Mutations in an antibody Fv designed against the Nesprin-2 CH domain

The target is the calponin-homology (CH) domain of human Nesprin-2.

Target sequence: MSARKALLLWAQEQCATYESVNVTDFKSSWRNGMAFLAIIHALRPDLIDMKSVKHRSNKDNLREAFRIAEQELKIPRLLEPEDVDVVDPDEKSIMTYVAQFLQYSK

Starting Fv, numbered sequentially along each chain: VH: EVQLVQSGAEVKKPGASVKVSCKASGYTFTDYGIHWVRQAPGQGLEWIGGILTRVGGAYYRRKFQGRVTMTADTSTSTVYMELSSLRSEDTAVYYCARDYRDYPGIGIDLAYWGQGTLVTVSS VL: DVQVTQSPSSLSASVGDRVTITCRSSQSHPVLRALQSASWYLHKPGKAPQLLIYDASSRASGVPDRFSGSGSGTDFTLTISSLQPEDFATYYCLQNNGSEATFGQGTKVEIK

Backbone model:
Amino acid sequence: MSARKALLLWAQEQCATYESVNVTDFKSSWRNGMAFLAIIHALRPDLIDMKSVKHRSNKDNLREAFRIAEQELKIPRLLEPEDVDVVDPDEKSIMTYVAQFLQYSK
Amino acid sequence: EVQLVQSGAEVKKPGASVKVSCKASGYTFTDYGIHWVRQAPGQGLEWIGGILTRVGGAYYRRKFQGRVTMTADTSTSTVYMELSSLRSEDTAVYYCARDYRDYPGIGIDLAYWGQGTLVTVSS
Amino acid sequence: DVQVTQSPSSLSASVGDRVTITCRSSQSHPVLRALQSASWYLHKPGKAPQLLIYDASSRASGVPDRFSGSGSGTDFTLTISSLQPEDFATYYCLQNNGSEATFGQGTKVEIK
């Protein structure tokens, strides 16, 4: 099993109970920020109100996810909202950041 | 031809900071990450951290978090590593190295290395 | 936190010998173990390290066929099928999971 596939399956598993979150890649699936928020909520439910995120902009979701990850989980700020909320975000950058959440979860 | 050219040797006192530069050429700078590795006298290689040149974000080995900052300047194709609160055990040759692969994956494989920068920390 | 141990730490061998170096990590997390891979480097004094093997088993450009890599998970091996005089060096493995990387302590290969 490739590293890409293993990380994708892990992300999908973290997001499995979040009906509005559908992770199928390391590009457009992350654009609206909900997958990052779902992962944070799965790891630390006290940090995210998942009901409120469905009514916010992509960049607002991303900004909150990156802030909480840095401040509460001590995950380095690898990305800004402008790096992800674009048509063709960089896959390696998103994978590297998602792997930081996996590293945290262990 | 891929080249990484580092700044010259530095001598620093304990408690100071050092900033080493690594200028890249011969490829599209934002397509590959840059990593920093050091070797203290008589010791093995030690990975310090890496920077995603496309987005400018950096990540570090845990023991260096809080003391190291890596930045990239895409206009000059240059990466910088700054190490603060220096102590004698930070004396080492510091290398920058580029990732070998531009493909969808997160592996760290370091093919192209700079010439090294000796940083000496002494009182 | 991940520690990477090479075996042996040093060895002496003759030209033509087959040399095997192992590289093991302490990574215990099942998903992180699945992400683990290794690269191998040759390092001579006064020179920058040279990549030999990437992604566990792929030979870097210009590296002779006598160098091969294998392994997965946390256990990786470098093999030199027929040691040459220029292969006197210290060899390092680098294990990584994409979020961090750890070098082994090195293996010094001395040619007799």

All structures and rankings here are computed predictions of the interface, not laboratory measurements.

Heavy R54N/A58I ranks far lower than the starting design. Heavy R54 originally forms a salt bridge with target D90, while heavy A58 only grazes target P76 and L78. Asparagine cannot supply the charge, but the variant has no reliable pose, so the cause is uncertain.

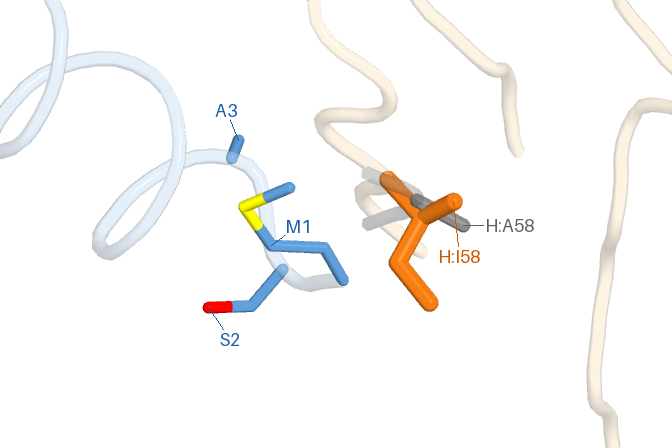
Heavy A58I near target M1, S2 and A3, with the old binder laid onto the new pose (old side chain gray, new orange, target residues blue). Each close-up shows one of several predicted models, with close polar atoms joined by dashes; some don't hold up in repeat predictions, and the text doesn't count them.

Light G98L ranks higher than the start and becomes the best design so far. Glycine just reaches target T96, whereas leucine lightly touches target A3, L7, M95, T96, A99 and Q100. The added side chain probably helps by covering this largely nonpolar helical surface.

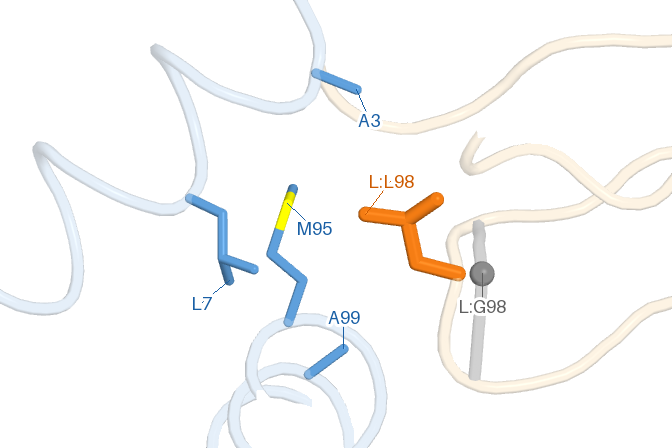
Light G98L with target A3, L7, M95 and A99.

Added to that design, heavy A58I/light Q27R ranks slightly lower and is dropped. Heavy I58 makes the same marginal contacts as alanine, and light R27 puts a positive charge near target K106, a possible source of repulsion. The mild result hints that heavy A58I alone did not cause the earlier large fall.

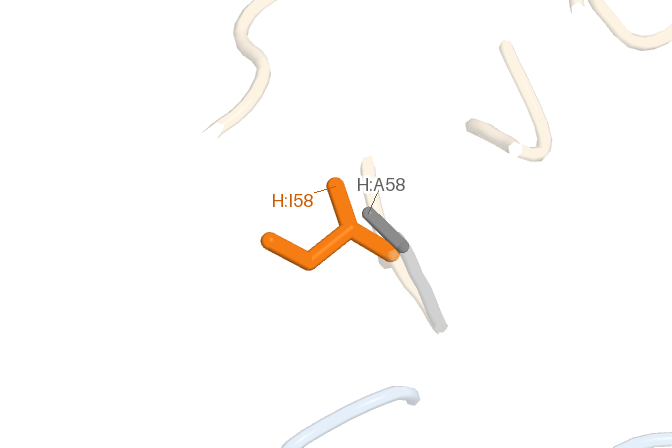
Heavy A58I, with no target residue close enough to draw.

Light L98M/S99Y ranks far below the best design so far. Methionine keeps most of leucine's light contacts. Tyrosine packs against target A99, Q100 and Q103 and still hydrogen-bonds to Q103, but the backbone hydrogen bond to Q100 disappears. The large ring may hold the loop off the helix, although the two mutations are not separated.

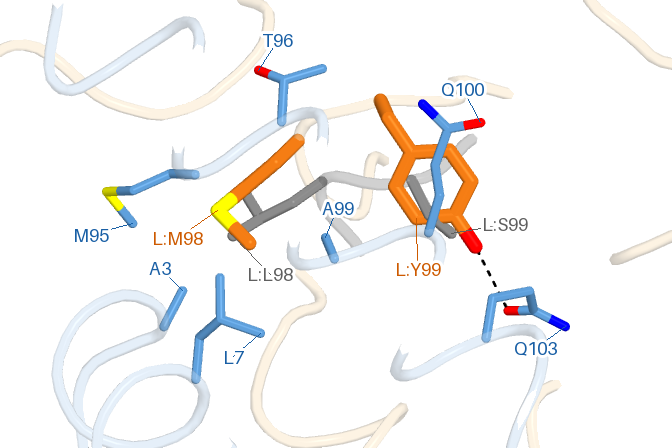
Light L98M/S99Y with target A3, L7, M95, T96, A99, Q100 and Q103.

With heavy Y59P/P104D and light A34K, the variant ranks lower and is set aside. Heavy Y59's packing against target L78 and T96 dwindles to glancing contact. Heavy D104 gains a backbone hydrogen bond to target R4 but lies near the like-charged target E91, and light K34 merely brushes the target's N-terminal end. Lost packing and repulsion could both contribute.

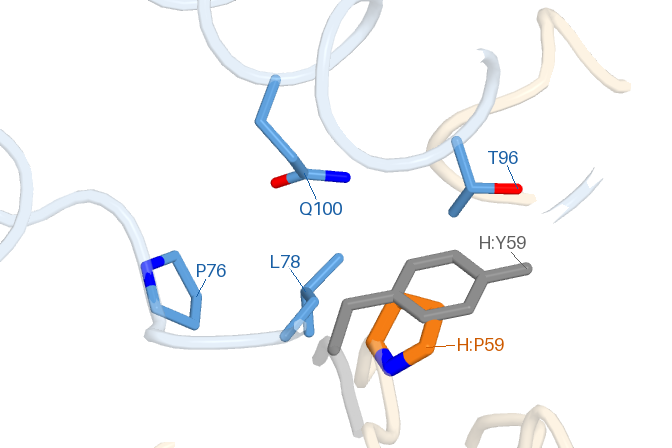
Heavy Y59P with target P76, L78, T96 and Q100.

Heavy V55H/A58V with light S99I ranks far lower. Heavy V55 had rested against target L79, D83 and S93; histidine instead meets target E80 and hydrogen-bonds to D83. Heavy V58 stays peripheral, and light I99 lacks the backbone bond to target Q100. The pose shifts and heavy L52 leaves target S93 and T96, suggesting that the larger side chains fit the original arrangement poorly.

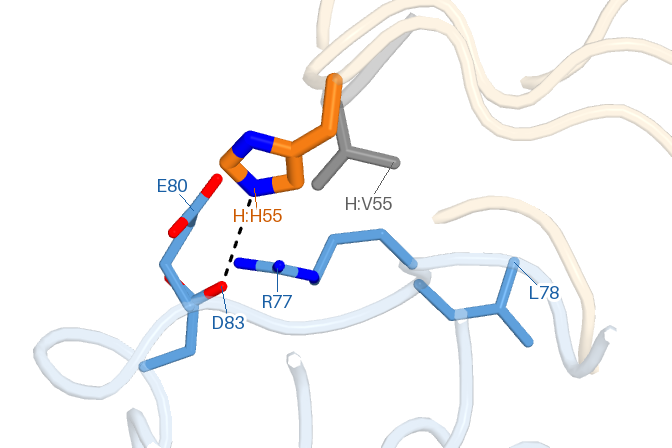
Heavy V55H with target R77, L78, E80 and D83, the old binder laid onto the new pose.

Light S99A/E100L ranks higher and is carried forward with light G98L. Both original side chains hydrogen-bond to target Q103, and both replacements pack against it instead. Light A99 also fits against target A99 and Q100 while keeping the backbone bond to Q100, and light N97 regains a hydrogen bond to target Q103. Close nonpolar packing that preserves the backbone bond appears to suit this helix.

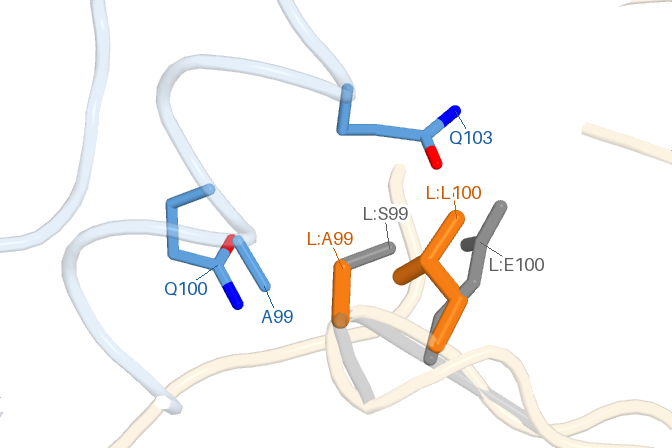
Light S99A/E100L with target A99, Q100 and Q103.

Against this new best design, heavy D102G with light R33Q/N96H ranks far lower. None of these positions contacts the target consistently, before or after, so direct contacts do not explain the result. The effect may pass through loop shape, since heavy L52 loses its packing with target S93 and T96, and heavy R54 pairs with target D83.

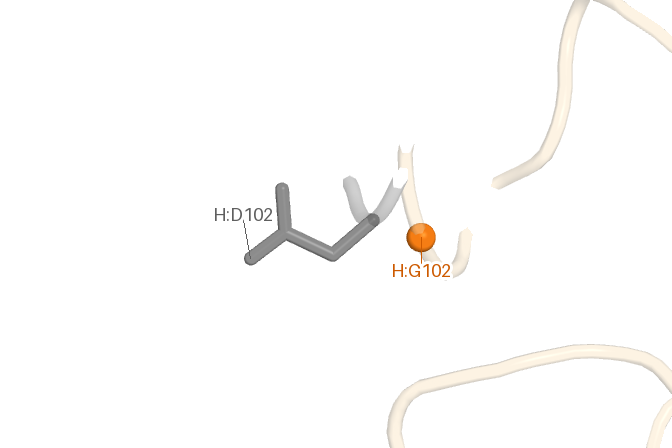
Heavy D102G, the old binder laid onto the new pose, with no target residue near enough to draw.

Heavy R101L/D102G/Y103S ranks higher, and all three mutations join the best design so far. Heavy R101 had skimmed target K92, another positive residue; leucine removes that charge and makes a backbone hydrogen bond to K92. Heavy S103 exchanges tyrosine's packing against target K92 for a hydrogen bond to target D90, while heavy G102 makes no stable contact. The loop seems better matched to this charged patch, though no single mutation can be credited.

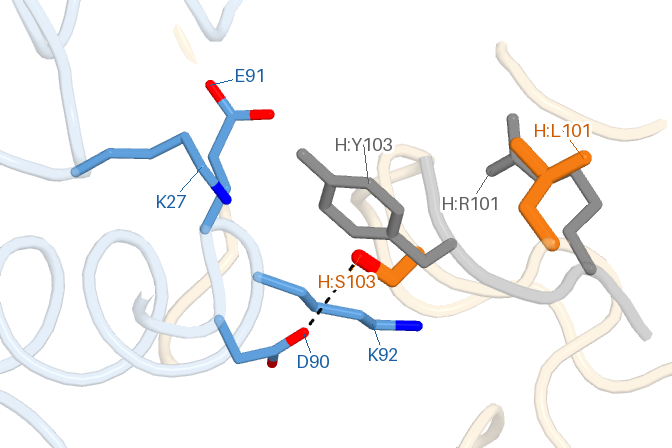
Heavy R101L/Y103S with target K27, D90, E91 and K92.

The single mutation heavy Y59I ranks far lower. Isoleucine still packs against target L78 but no longer against T96, and heavy L52, V55 and L101 each lose a contact. As the proline variant also suggests, the long aromatic side chain is probably needed to span target L78 and T96.

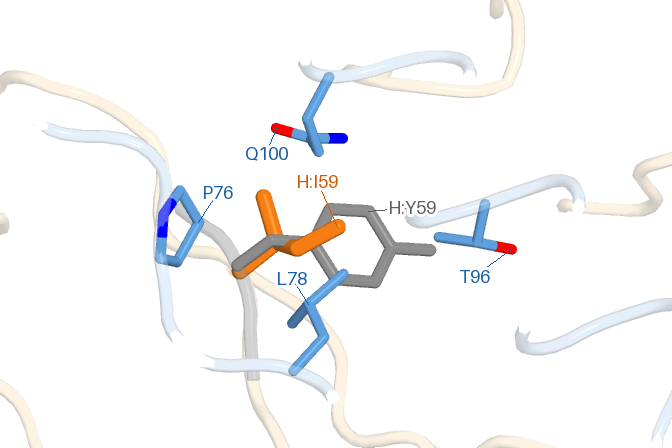
Heavy Y59I with target P76, L78, T96 and Q100.

Heavy G33A with light R33Q/N96H ranks about level and is not kept. The mutated residues have no lasting target contact. Elsewhere, heavy R54 and S103 lose their bonds to target D90, heavy G105 replaces heavy L101 in bonding to target K92, and light H29 bonds to target K106. The light pair from the earlier steep fall is thus tolerated in this setting.

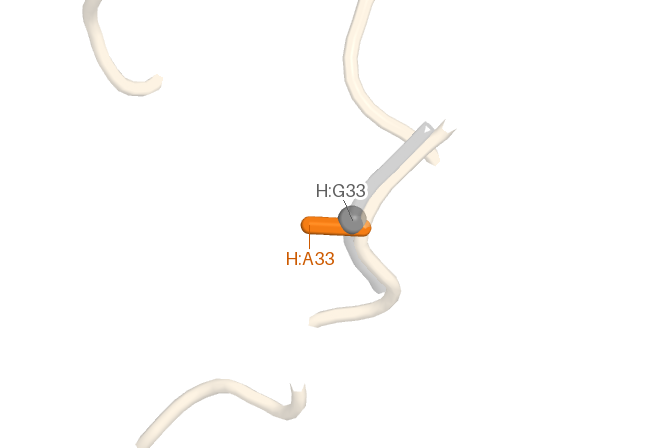
Heavy G33A, with no target residue within drawing range.

Heavy L101D leaves the rank essentially unchanged, so leucine stays. Aspartate forms no steady contact, even with the oppositely charged target K92. The backbone bond to K92 goes, as does the bond from heavy S103 to target D90, so neither seems essential to this loop's earlier gain.

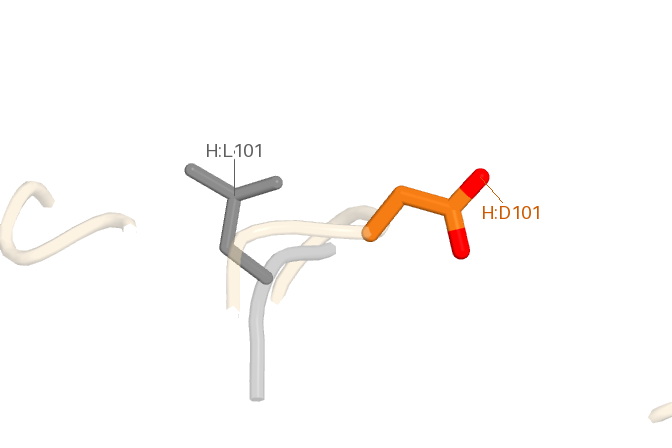
Heavy L101D, with no target residue close enough to show.

Heavy V55T/S103D with light A34I also ranks about the same and is not adopted. Threonine, similar in size to valine, stays against target D83 and hydrogen-bonds to the backbone of target L78. Heavy D103 gives up the bond to target D90, while light I34 packs against target M1 and A6. These changes may offset one another or simply matter little.

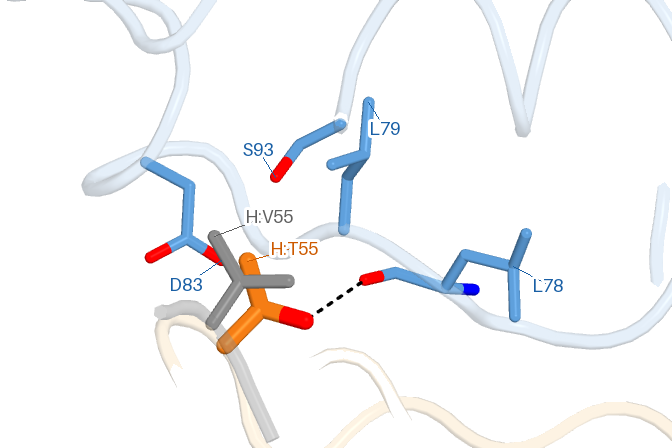
Heavy V55T with target L78, L79, D83 and S93.

A far lower rank follows from heavy V55T with light L98G/A99I. The Fv adopts a different pose, with heavy T55 against target R77 and E80. Light G98 loses leucine's contact with target A3, and light I99 packs only against target Q100, without the backbone bond. Because heavy V55T was tolerated in the preceding variant, the light mutations are the likelier cause.

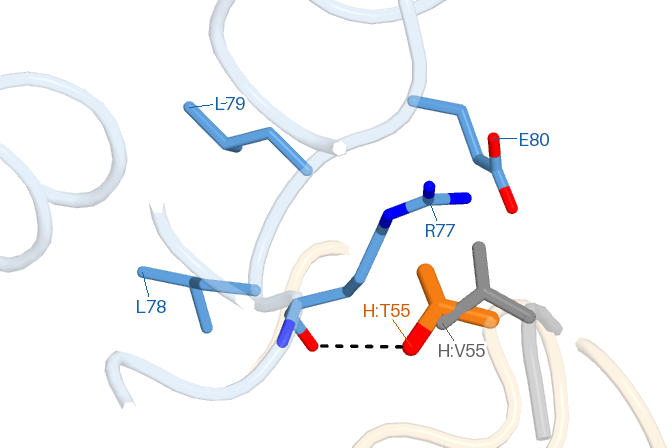
Heavy V55T with target R77, L78, L79 and E80, the old binder laid onto the new pose.

Light L32I/L35V ranks on a par with the best design so far and does not replace it. Light I32 keeps target L102 and trades Q103 for K106. Light V35 keeps target A6, L7 and L102 and adds A3, so this patch appears to accept different aliphatic shapes. The heavy R54 salt bridge and the light A99 backbone bond both lapse without a net cost.

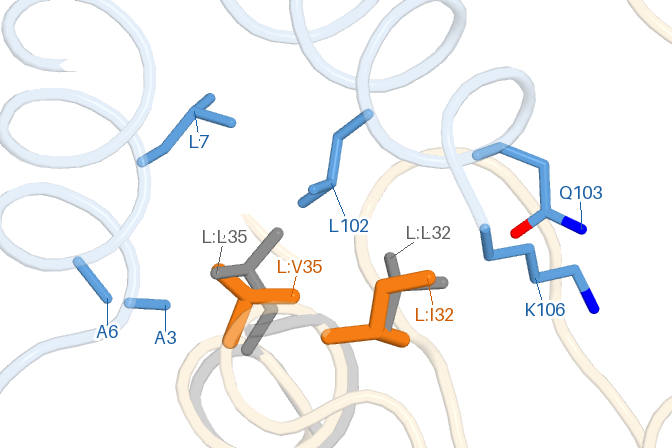
Light L32I/L35V with target A3, A6, L7, L102, Q103 and K106.

The best design overall combines heavy R101L/D102G/Y103S with light G98L/S99A/E100L. It ranks far higher than the start, and its interface is predicted with confidence.

Final sequences: VH: EVQLVQSGAEVKKPGASVKVSCKASGYTFTDYGIHWVRQAPGQGLEWIGGILTRVGGAYYRRKFQGRVTMTADTSTSTVYMELSSLRSEDTAVYYCARDYLGSPGIGIDLAYWGQGTLVTVSS VL: DVQVTQSPSSLSASVGDRVTITCRSSQSHPVLRALQSASWYLHKPGKAPQLLIYDASSRASGVPDRFSGSGSGTDFTLTISSLQPEDFATYYCLQNNLALATFGQGTKVEIK

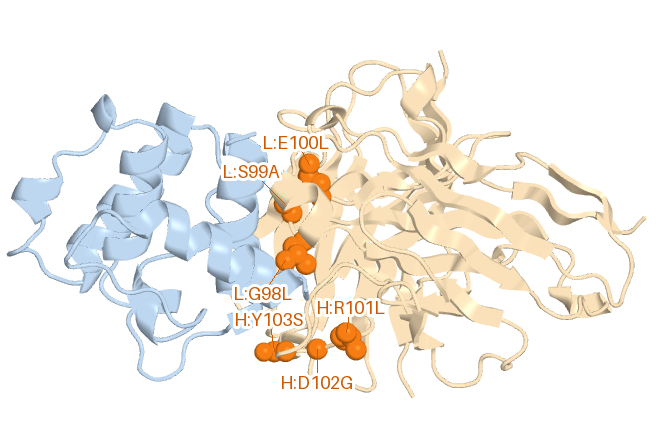
The final complex, with the target pale blue, the binder pale orange and the side chains that differ from the start as orange spheres.

The predictions favor nonpolar light-chain contacts along the target's helices: leucine at light 98 beside target A3, a small residue such as alanine at light 99 against target A99 and Q100, and leucine at light 100 against target Q103. Aliphatic residues at light 31, 32 and 35 cover the patch formed by target A6, L7, W10 and L102, with some freedom of shape at the latter two positions.

On the heavy chain, they favor tyrosine at 59 across target L78 and T96, alongside heavy L52 and a compact valine or threonine at 55. Heavy I106 covers target R4 and M95. Heavy D99 and R54 complement target K92 and D90, respectively, although the R54 salt bridge is not always needed. Leucine, glycine and serine are favored as a set at heavy 101 to 103, even though their individual hydrogen bonds appear dispensable.

The clearest thing to avoid is losing the aromatic ring at heavy 59. Bulky residues at light 99, histidine at heavy 55 and asparagine at heavy 54 also accompany large predicted losses, though each appears only together with other mutations. Loop positions that do not touch the target deserve care as well, since changing them can rearrange the modelled interface.